# An antibody Fv against formate dehydrogenase

The binder covered a largely polar surface of formate dehydrogenase from Gammaproteobacteria: a short loop, the helices on either side of it, and one face of the N-terminal helix. Every statement about binding here rests on a prediction, and the structures too were computed rather than measured.

Target sequence: MSSELDHLIKMINQIASNIAIGENDTVASEKVADHIRRFWAKSMKQQIISYVEQGGDQLQPAAIAAVRLLN

Starting design: VH: QVQLVQSGAEVKKPGASVKVSCKAFGYTFTNRYMHWVRQAPGQGLEWVGWINLGYGLTKYAQKFQGRVTMTRDTSISTAYMELSRLRSDDTAVYYCARLSRKRGVLAFEVWGQGTMVTVSS VL: DIQMTQSPSSVSASVGDRVTIACRASQDINNNLNWYQQRPGKAPQLLIYAASSLQSGVPSRFSGSGSGTDFTLTINSLQPEDFATYYCQQTFKAPLTFGGGTKLEIK

Structure prediction before any mutation:
Amino acid sequence: MSSELDHLIKMINQIASNIAIGENDTVASEKVADHIRRFWAKSMKQQIISYVEQGGDQLQPAAIAAVRLLN
Amino acid sequence: QVQLVQSGAEVKKPGASVKVSCKAFGYTFTNRYMHWVRQAPGQGLEWVGWINLGYGLTKYAQKFQGRVTMTRDTSISTAYMELSRLRSDDTAVYYCARLSRKRGVLAFEVWGQGTMVTVSS
Amino acid sequence: DIQMTQSPSSVSASVGDRVTIACRASQDINNNLNWYQQRPGKAPQLLIYAASSLQSGVPSRFSGSGSGTDFTLTINSLQPEDFATYYCQQTFKAPLTFGGGTKLEIK
Repeated sequence: MSSELDHLIKMINQIASNIAIGENDTVASEKVADHIRRFWAKSMKQQIISYVEQGGDQLQPAAIAAVRLLN
Repeated sequence: QVQLVQSGAEVKKPGASVKVSCKAFGYTFTNRYMHWVRQAPGQGLEWVGWINLGYGLTKYAQKFQGRVTMTRDTSISTAYMELSRLRSDDTAVYYCARLSRKRGVLAFEVWGQGTMVTVSS
Repeated sequence: DIQMTQSPSSVSASVGDRVTIACRASQDINNNLNWYQQRPGKAPQLLIYAASSLQSGVPSRFSGSGSGTDFTLTINSLQPEDFATYYCQQTFKAPLTFGGGTKLEIK
């Protein structure tokens, strides 16, 4: 089963884990959001934003907060 | 294994409020979302909203904004949906539901048994 | 909001028949569509997610197809326990919306 959304969720959680090492939650979420703004295609951003708005599971707290900053 | 158990049926008069509970068994409550869906007698399904059980964040469908409040008590693994200023067209079965454990799958895999709320004068 | 339109609203069929149910979205939702079965007096149960993925424990006589705006649920070799109402649901964007349902009755 191939799911672009499944891959995006894995990616943002991995980004959150890697970029946010040693950071407080606010700084971590800002860094994750900056990464997404810089490197994710428009369609990828739309998908993850919609997933969070629909109450999708399986995102780390820093990832959720980062996505909410993208709006 | 995973189970959602809801409070019993309620009969209310127009203008009153109702609070439905949904107790979760068999999974880590605070890392999940709880969704609420209702169904008027003989009618289809209508999404009401969700609550993030760890942080208490909520999102409601626009038609319920201002009348619905979703809360939770993490110490007893229970989510609540309160609907105020009840009208006869709020008569419905109210379900709590949880998404699939599969990453990225927005599908309601586990449902409570439903709570009938009847609004009549 | 994304409107989901199901057809037919009801269908009568015999045990052993093949039944198809259609669901149309008001805009492109890719494969973000689920199918649920609801027996009288019971909560809905997930049959199919992501348009065509069969939920664990669901008999292989159920299948889903389609993408974009047009989707189909097919029940091959209808069984007595398949009398229920079937709902589609989009998961492309909030608010999550359901089709109006298709009631399947035995002749």

Binder residues carry the label VH or VL, and unlabelled residues belong to the target. Numbering is sequential along each chain and follows no antibody scheme.

## Gln54 and the adjoining loop

The first design carried VL L96S, replacing a CDR-L3 leucine that rested against target Gln54. The modelled interface improved greatly, and the swap was kept. Serine only grazed Gln54 and several contacts elsewhere disappeared, so the contacts did not explain the gain. A smaller, polar neighbour may have suited the glutamine's amide better.

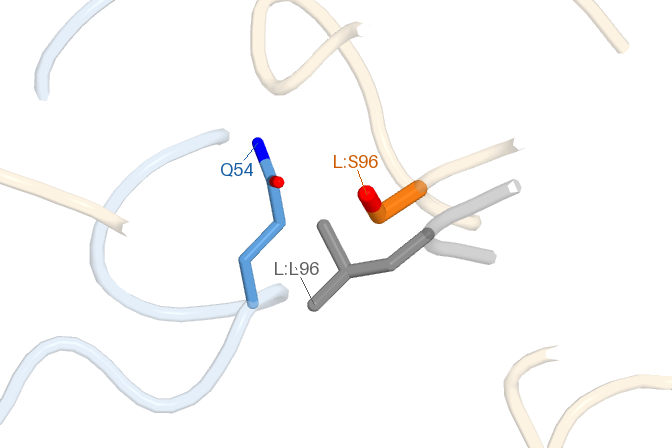
VL L96S beside target Gln54, with the old side chain gray, the new one orange and the target blue. In every panel, a dashed line is a polar contact in that particular model; the discussion ignores those that don't recur across predictions.

VH R101K changed a CDR-H3 arginine whose backbone hydrogen-bonded to Gln58. The prediction hardly moved, and arginine stayed. Lysine made the same bond, as expected of a contact that uses the main chain.

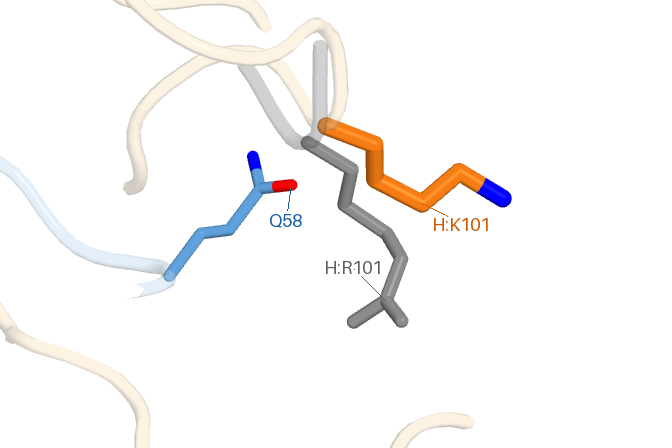
VH R101K next to target Gln58.

## The N-terminal helix and Asp57

VH Arg103 lay along Asp6, Ile9 and the like-charged Lys10, with a salt bridge to Asp6 and a backbone hydrogen bond to Gln58. With VH R103H, the design came out behind in the prediction. Histidine touched and hydrogen-bonded to Gln58 but left the helix, probably lacking the length and charge to hold Asp6.

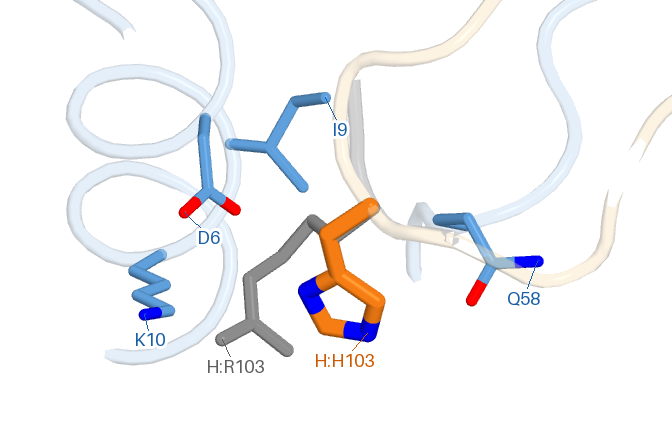
VH R103H with target Asp6, Ile9, Lys10 and Gln58.

The next design combined VH Y33N, Y55G and S100D. VH Tyr33 had covered Gly55 and Asp57, VH Tyr55 had no stable partner, and VH Ser100 brushed Gln58. The combination underperformed in silico. Although VH Asn33 added hydrogen bonds to Gly55 and Asp57, VH Arg103 lost Ile9 and ceded its Asp6 salt bridge to VH Arg101. That rearrangement may have outweighed the new bonds.

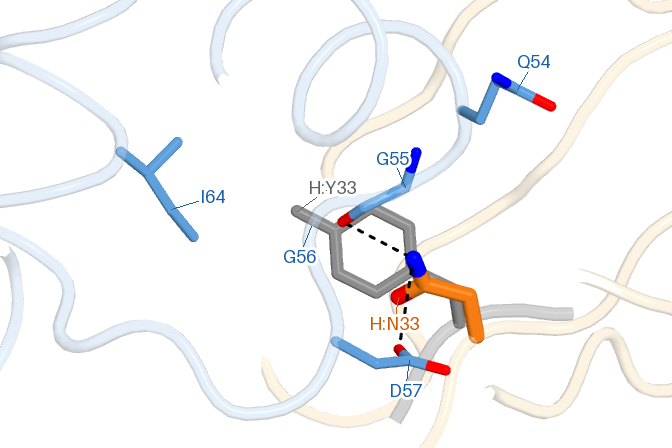
VH Y33N among target Gln54, Gly55, Gly56, Asp57 and Ile64.

VH Y33G, L99D and R103T replaced the tyrosine over Gly55 and Asp57, a leucine skimming Gln54 to Gly56, and the arginine on the helix. This design was predicted to bind far worse. It could not be placed reliably on the target, perhaps because the loop and helix contacts were disturbed together.

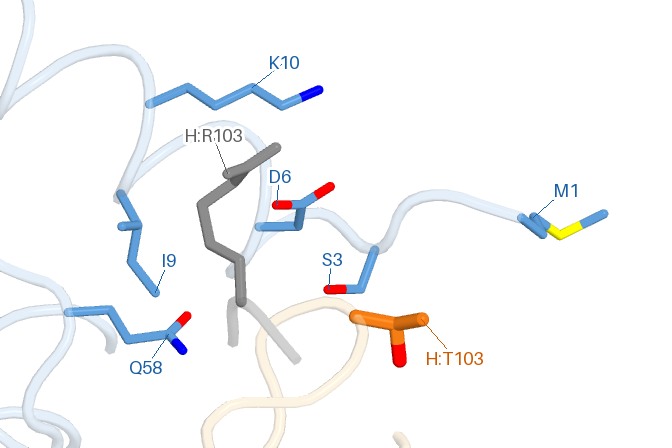
VH R103T, overlaid on the earlier pose, near target Asp6, Ile9, Lys10 and Gln58.

## Arg68, Gly55 and Asp6

In CDR-H2, VH L57E replaced a leucine that leaned on Arg68. The design came out ahead in the prediction and became the best design so far. Glutamate formed a salt bridge with Arg68, and VH Tyr33 regained a backbone hydrogen bond to Asp57. An opposite charge probably suited the arginine better than a hydrocarbon did.

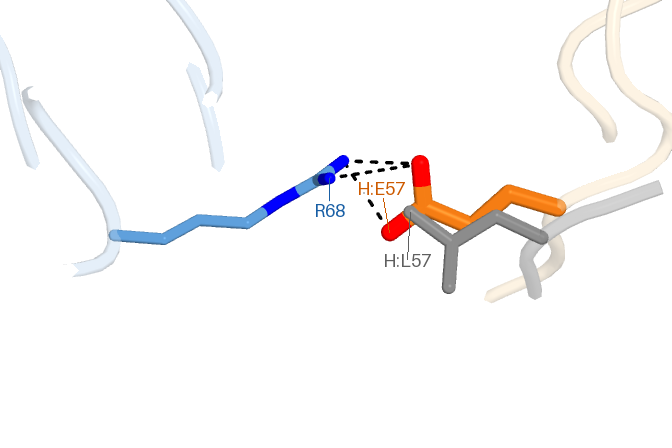
VH L57E facing target Arg68.

VH Y33G, K102L and R103H altered the tyrosine on Gly55 and Asp57, a lysine with no lasting contact, and the arginine paired with Asp6. The modelled interface deteriorated sharply. The binder shifted, the glycine and histidine made only glancing contacts, and the leucine found no partner. Losing two large contacting side chains was the likely cause.

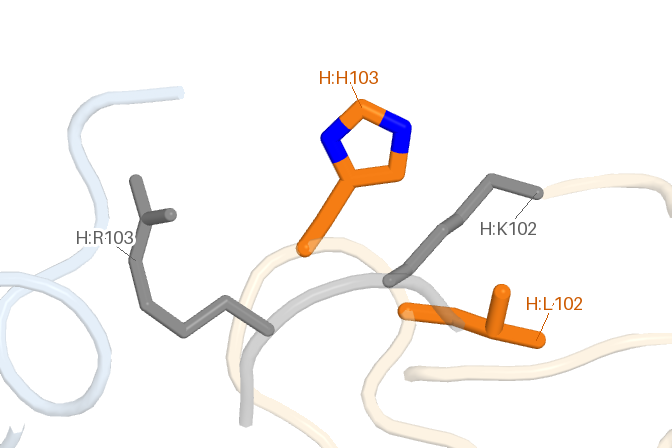
VH R103H and K102L, with the old binder superimposed on the new pose.

VH H35R, E57D and R103Y changed residues that met Gly55, Arg68 and the N-terminal helix, respectively. The design fell far behind in the prediction. VH Arg35 hydrogen-bonded to the Gly55 backbone and VH Asp57 kept the Arg68 salt bridge, while VH Tyr103 reached Ile9, Lys10 and Gln58 but not Asp6. The missing charge pair or crowding near Gly55 may have been responsible.

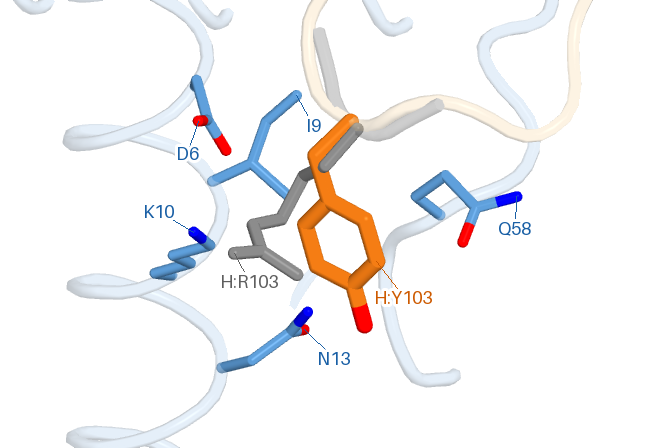
VH R103Y with target Asp6, Ile9, Lys10, Asn13 and Gln58.

## From Asp57 across to the N-terminal helix

VH R32H exchanged a CDR-H1 arginine that lay against Asp57 in a salt bridge. Predicted binding was about the same, and the swap was not carried forward. Histidine hydrogen-bonded to Asp57 instead, suggesting that this aspartate did not require a charged partner.

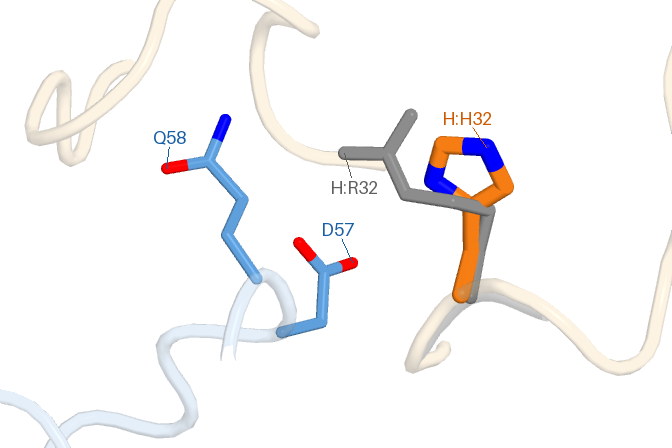
VH R32H beside target Asp57 and Gln58.

VH L99V and G104R came with VL F92L. The leucine had brushed Gly55 and Gly56, the glycine had sat near Leu5, Asp6, Ile9 and Tyr51, and the phenylalanine's backbone had bonded to Ser50. The design underperformed badly in silico and gave no dependable pose. Arginine may not have fitted the glycine's space, though that swap was never tested alone.

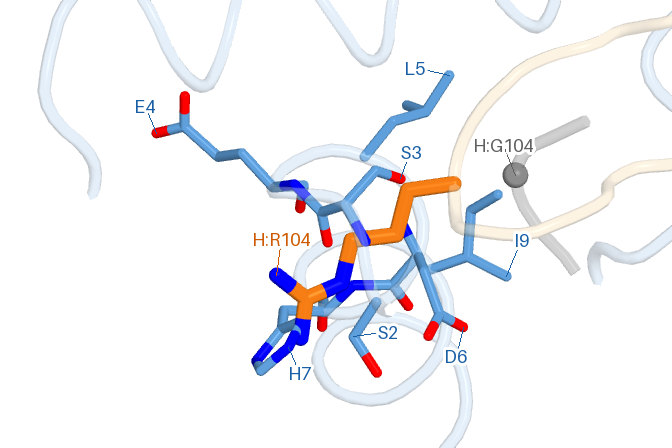
VH G104R, overlaid on the earlier pose, with target Ser2 through His7 and Ile9.

VH R103N changed only the arginine spanning Asp6, Ile9 and Lys10. The result was predicted to bind much worse. Asparagine scarcely reached Ser3 and Asp6, while VH Arg101 took up the Asp6 salt bridge and lost its bond to Gln58. A short, neutral side chain apparently could not span the gap to the helix.

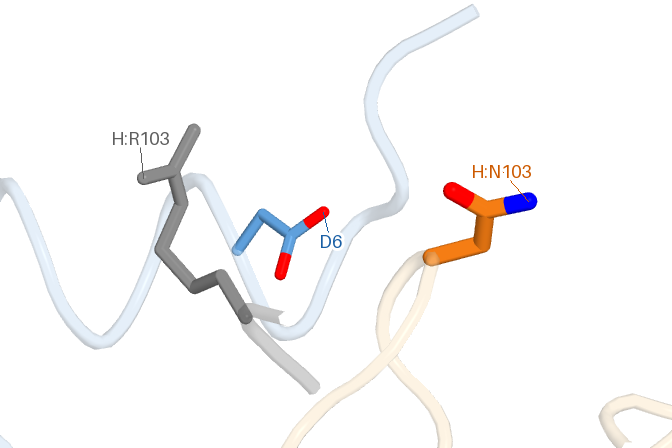
VH R103N near target Asp6, with the old binder superimposed on the new pose.

VH R32N, W50A and R103K replaced the arginines paired with Asp57 and Asp6, plus a tryptophan that covered Gln54 and Gly55 and hydrogen-bonded to the Glu53 backbone. The modelled interface deteriorated greatly. Alanine made no stable contact, and asparagine and lysine made only faint ones. Positive charge alone did not preserve the Asp6 salt bridge here, although losing the tryptophan may have mattered as much.

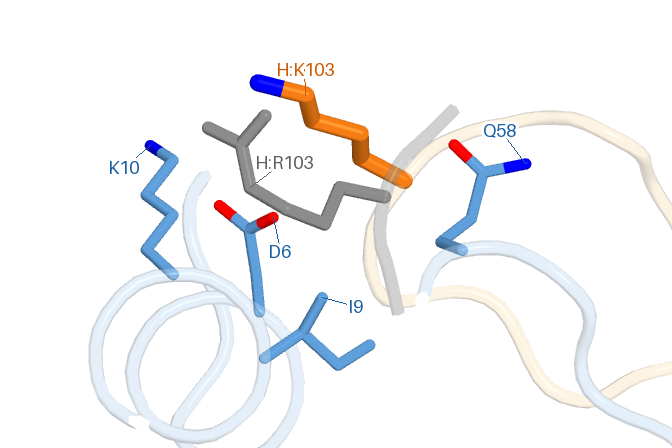
VH R103K with target Asp6, Ile9, Lys10 and Gln58.

VH R103H was then repeated on the design carrying VH Glu57, again replacing the arginine along Asp6, Ile9 and Lys10. It came out behind in the prediction. Histidine touched Asp6 and Gln58 without a salt bridge. Those residual contacts may explain why it cost less than asparagine.

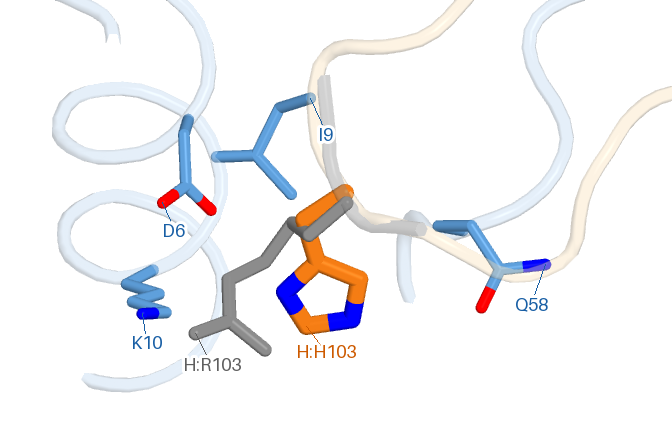
VH R103H beside target Asp6, Ile9, Lys10 and Gln58.

## The stretch from Ser50 to Gln58

VH H35Y, Y55I and L99N changed a histidine resting on Gly55, a tyrosine grazing Pro61, and a leucine close to Gly55 and Gly56. In silico, the design underperformed by a wide margin. VH Tyr35 gained a hydrogen bond to the Gly55 backbone, VH Ile55 had no partner, and VH Asn99 brushed Asp57. These contacts did not account for so large a drop.

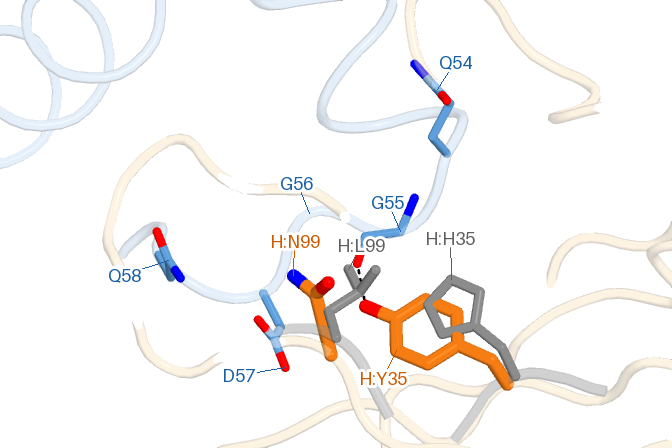
VH H35Y and L99N alongside target Gln54 through Gln58.

VH E57D and R101T were combined with VL A94H. The glutamate had paired with Arg68, the arginine's backbone had bonded to Gln58, and the alanine had touched Glu53. The design was predicted to bind better, and all three swaps were kept. Both VH contacts survived, while VL His94 lay against Glu53 and Gln54, hydrogen-bonded to the Glu53 backbone, and bonded to Ser50 through its own backbone. These added contacts offered a plausible reason, but no design separated the three swaps.

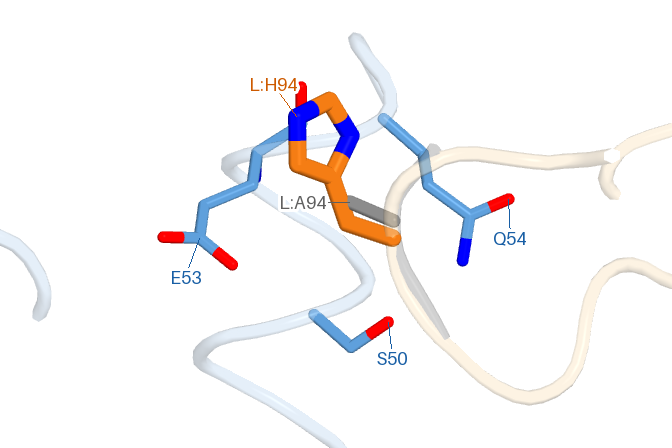
VL A94H with target Ser50, Glu53 and Gln54.

VH W50M, S100R and L106D replaced the tryptophan on Glu53 and Gly55, the serine near Gln58, and a leucine nestled against Tyr51 and Gln54. The prediction put this design far behind the best design so far, with no reliable placement. Losing the indole hydrogen bond and putting a charge against Tyr51 could both have contributed.

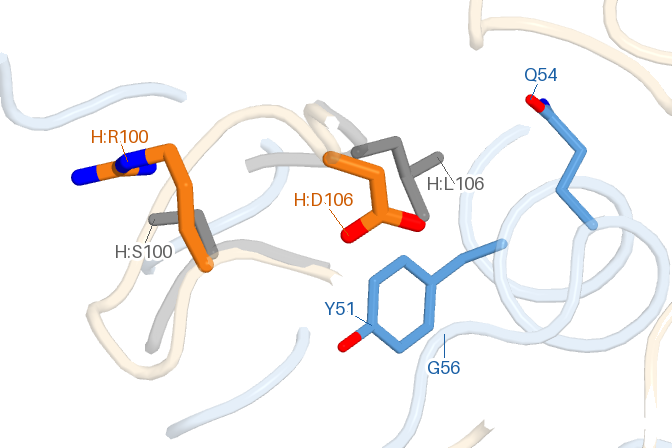
VH L106D and S100R, overlaid on the earlier pose, near target Tyr51, Gln54 and Gly56.

On its own, VH S100H enlarged the serine that lightly touched Gln58. The modelled interface deteriorated. Histidine still only brushed Gln58, while VH Lys102 lost its backbone bond to that residue and VH Arg103 no longer rested on it. The larger ring may have displaced CDR-H3.

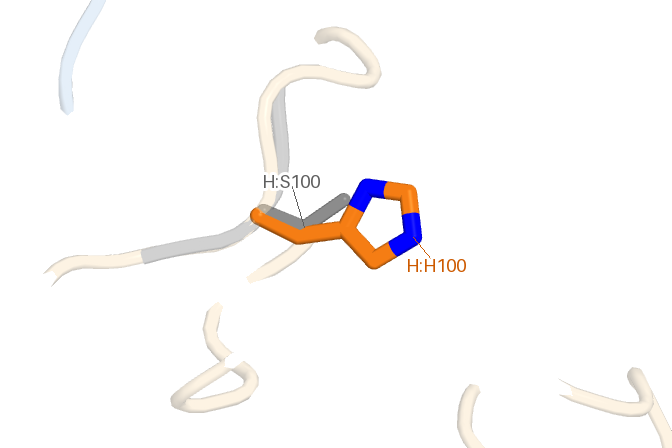
A close view of VH S100H.

## The whole interface

The best design overall carried VH L57D and R101T with VL A94H and L96S. It was predicted to bind far better than the start, with a confidently modelled interface.

Final design: VH: QVQLVQSGAEVKKPGASVKVSCKAFGYTFTNRYMHWVRQAPGQGLEWVGWINLGYGDTKYAQKFQGRVTMTRDTSISTAYMELSRLRSDDTAVYYCARLSTKRGVLAFEVWGQGTMVTVSS VL: DIQMTQSPSSVSASVGDRVTIACRASQDINNNLNWYQQRPGKAPQLLIYAASSLQSGVPSRFSGSGSGTDFTLTINSLQPEDFATYYCQQTFKHPSTFGGGTKLEIK

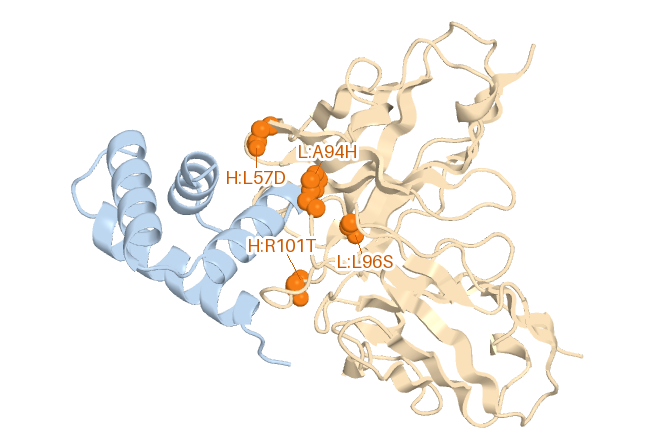
The final complex, with the target pale blue, the binder pale orange and side chains that differ from the start as orange spheres.

The predictions favored a binder that held the target's loop and paired with charges on the nearby helices. The clearest preference was arginine at VH 103, reaching Asp6 and lying along Ile9. Arg68 favored an acid at VH 57, where either glutamate or aspartate formed the salt bridge.

Around the loop, the better models retained aromatic VH Tyr33, His35 and Trp50, with hydrophobic VH Leu106 against Tyr51, although these were changed only in combinations. Near Gln54 they favored a small serine at VL 96 and, less certainly, histidine at VL 94. Gln58 was held mainly by the CDR-H3 backbone, which left room for variation at VH 101, and VH 32 accepted either arginine or histidine opposite Asp57.

The predictions argued against replacing VH Arg103, enlarging VH Ser100 and, more tentatively, changing VH Leu99 or Gly104. Extra hydrogen bonds to the loop did not rescue designs in which VH 103 lost its hold on Asp6.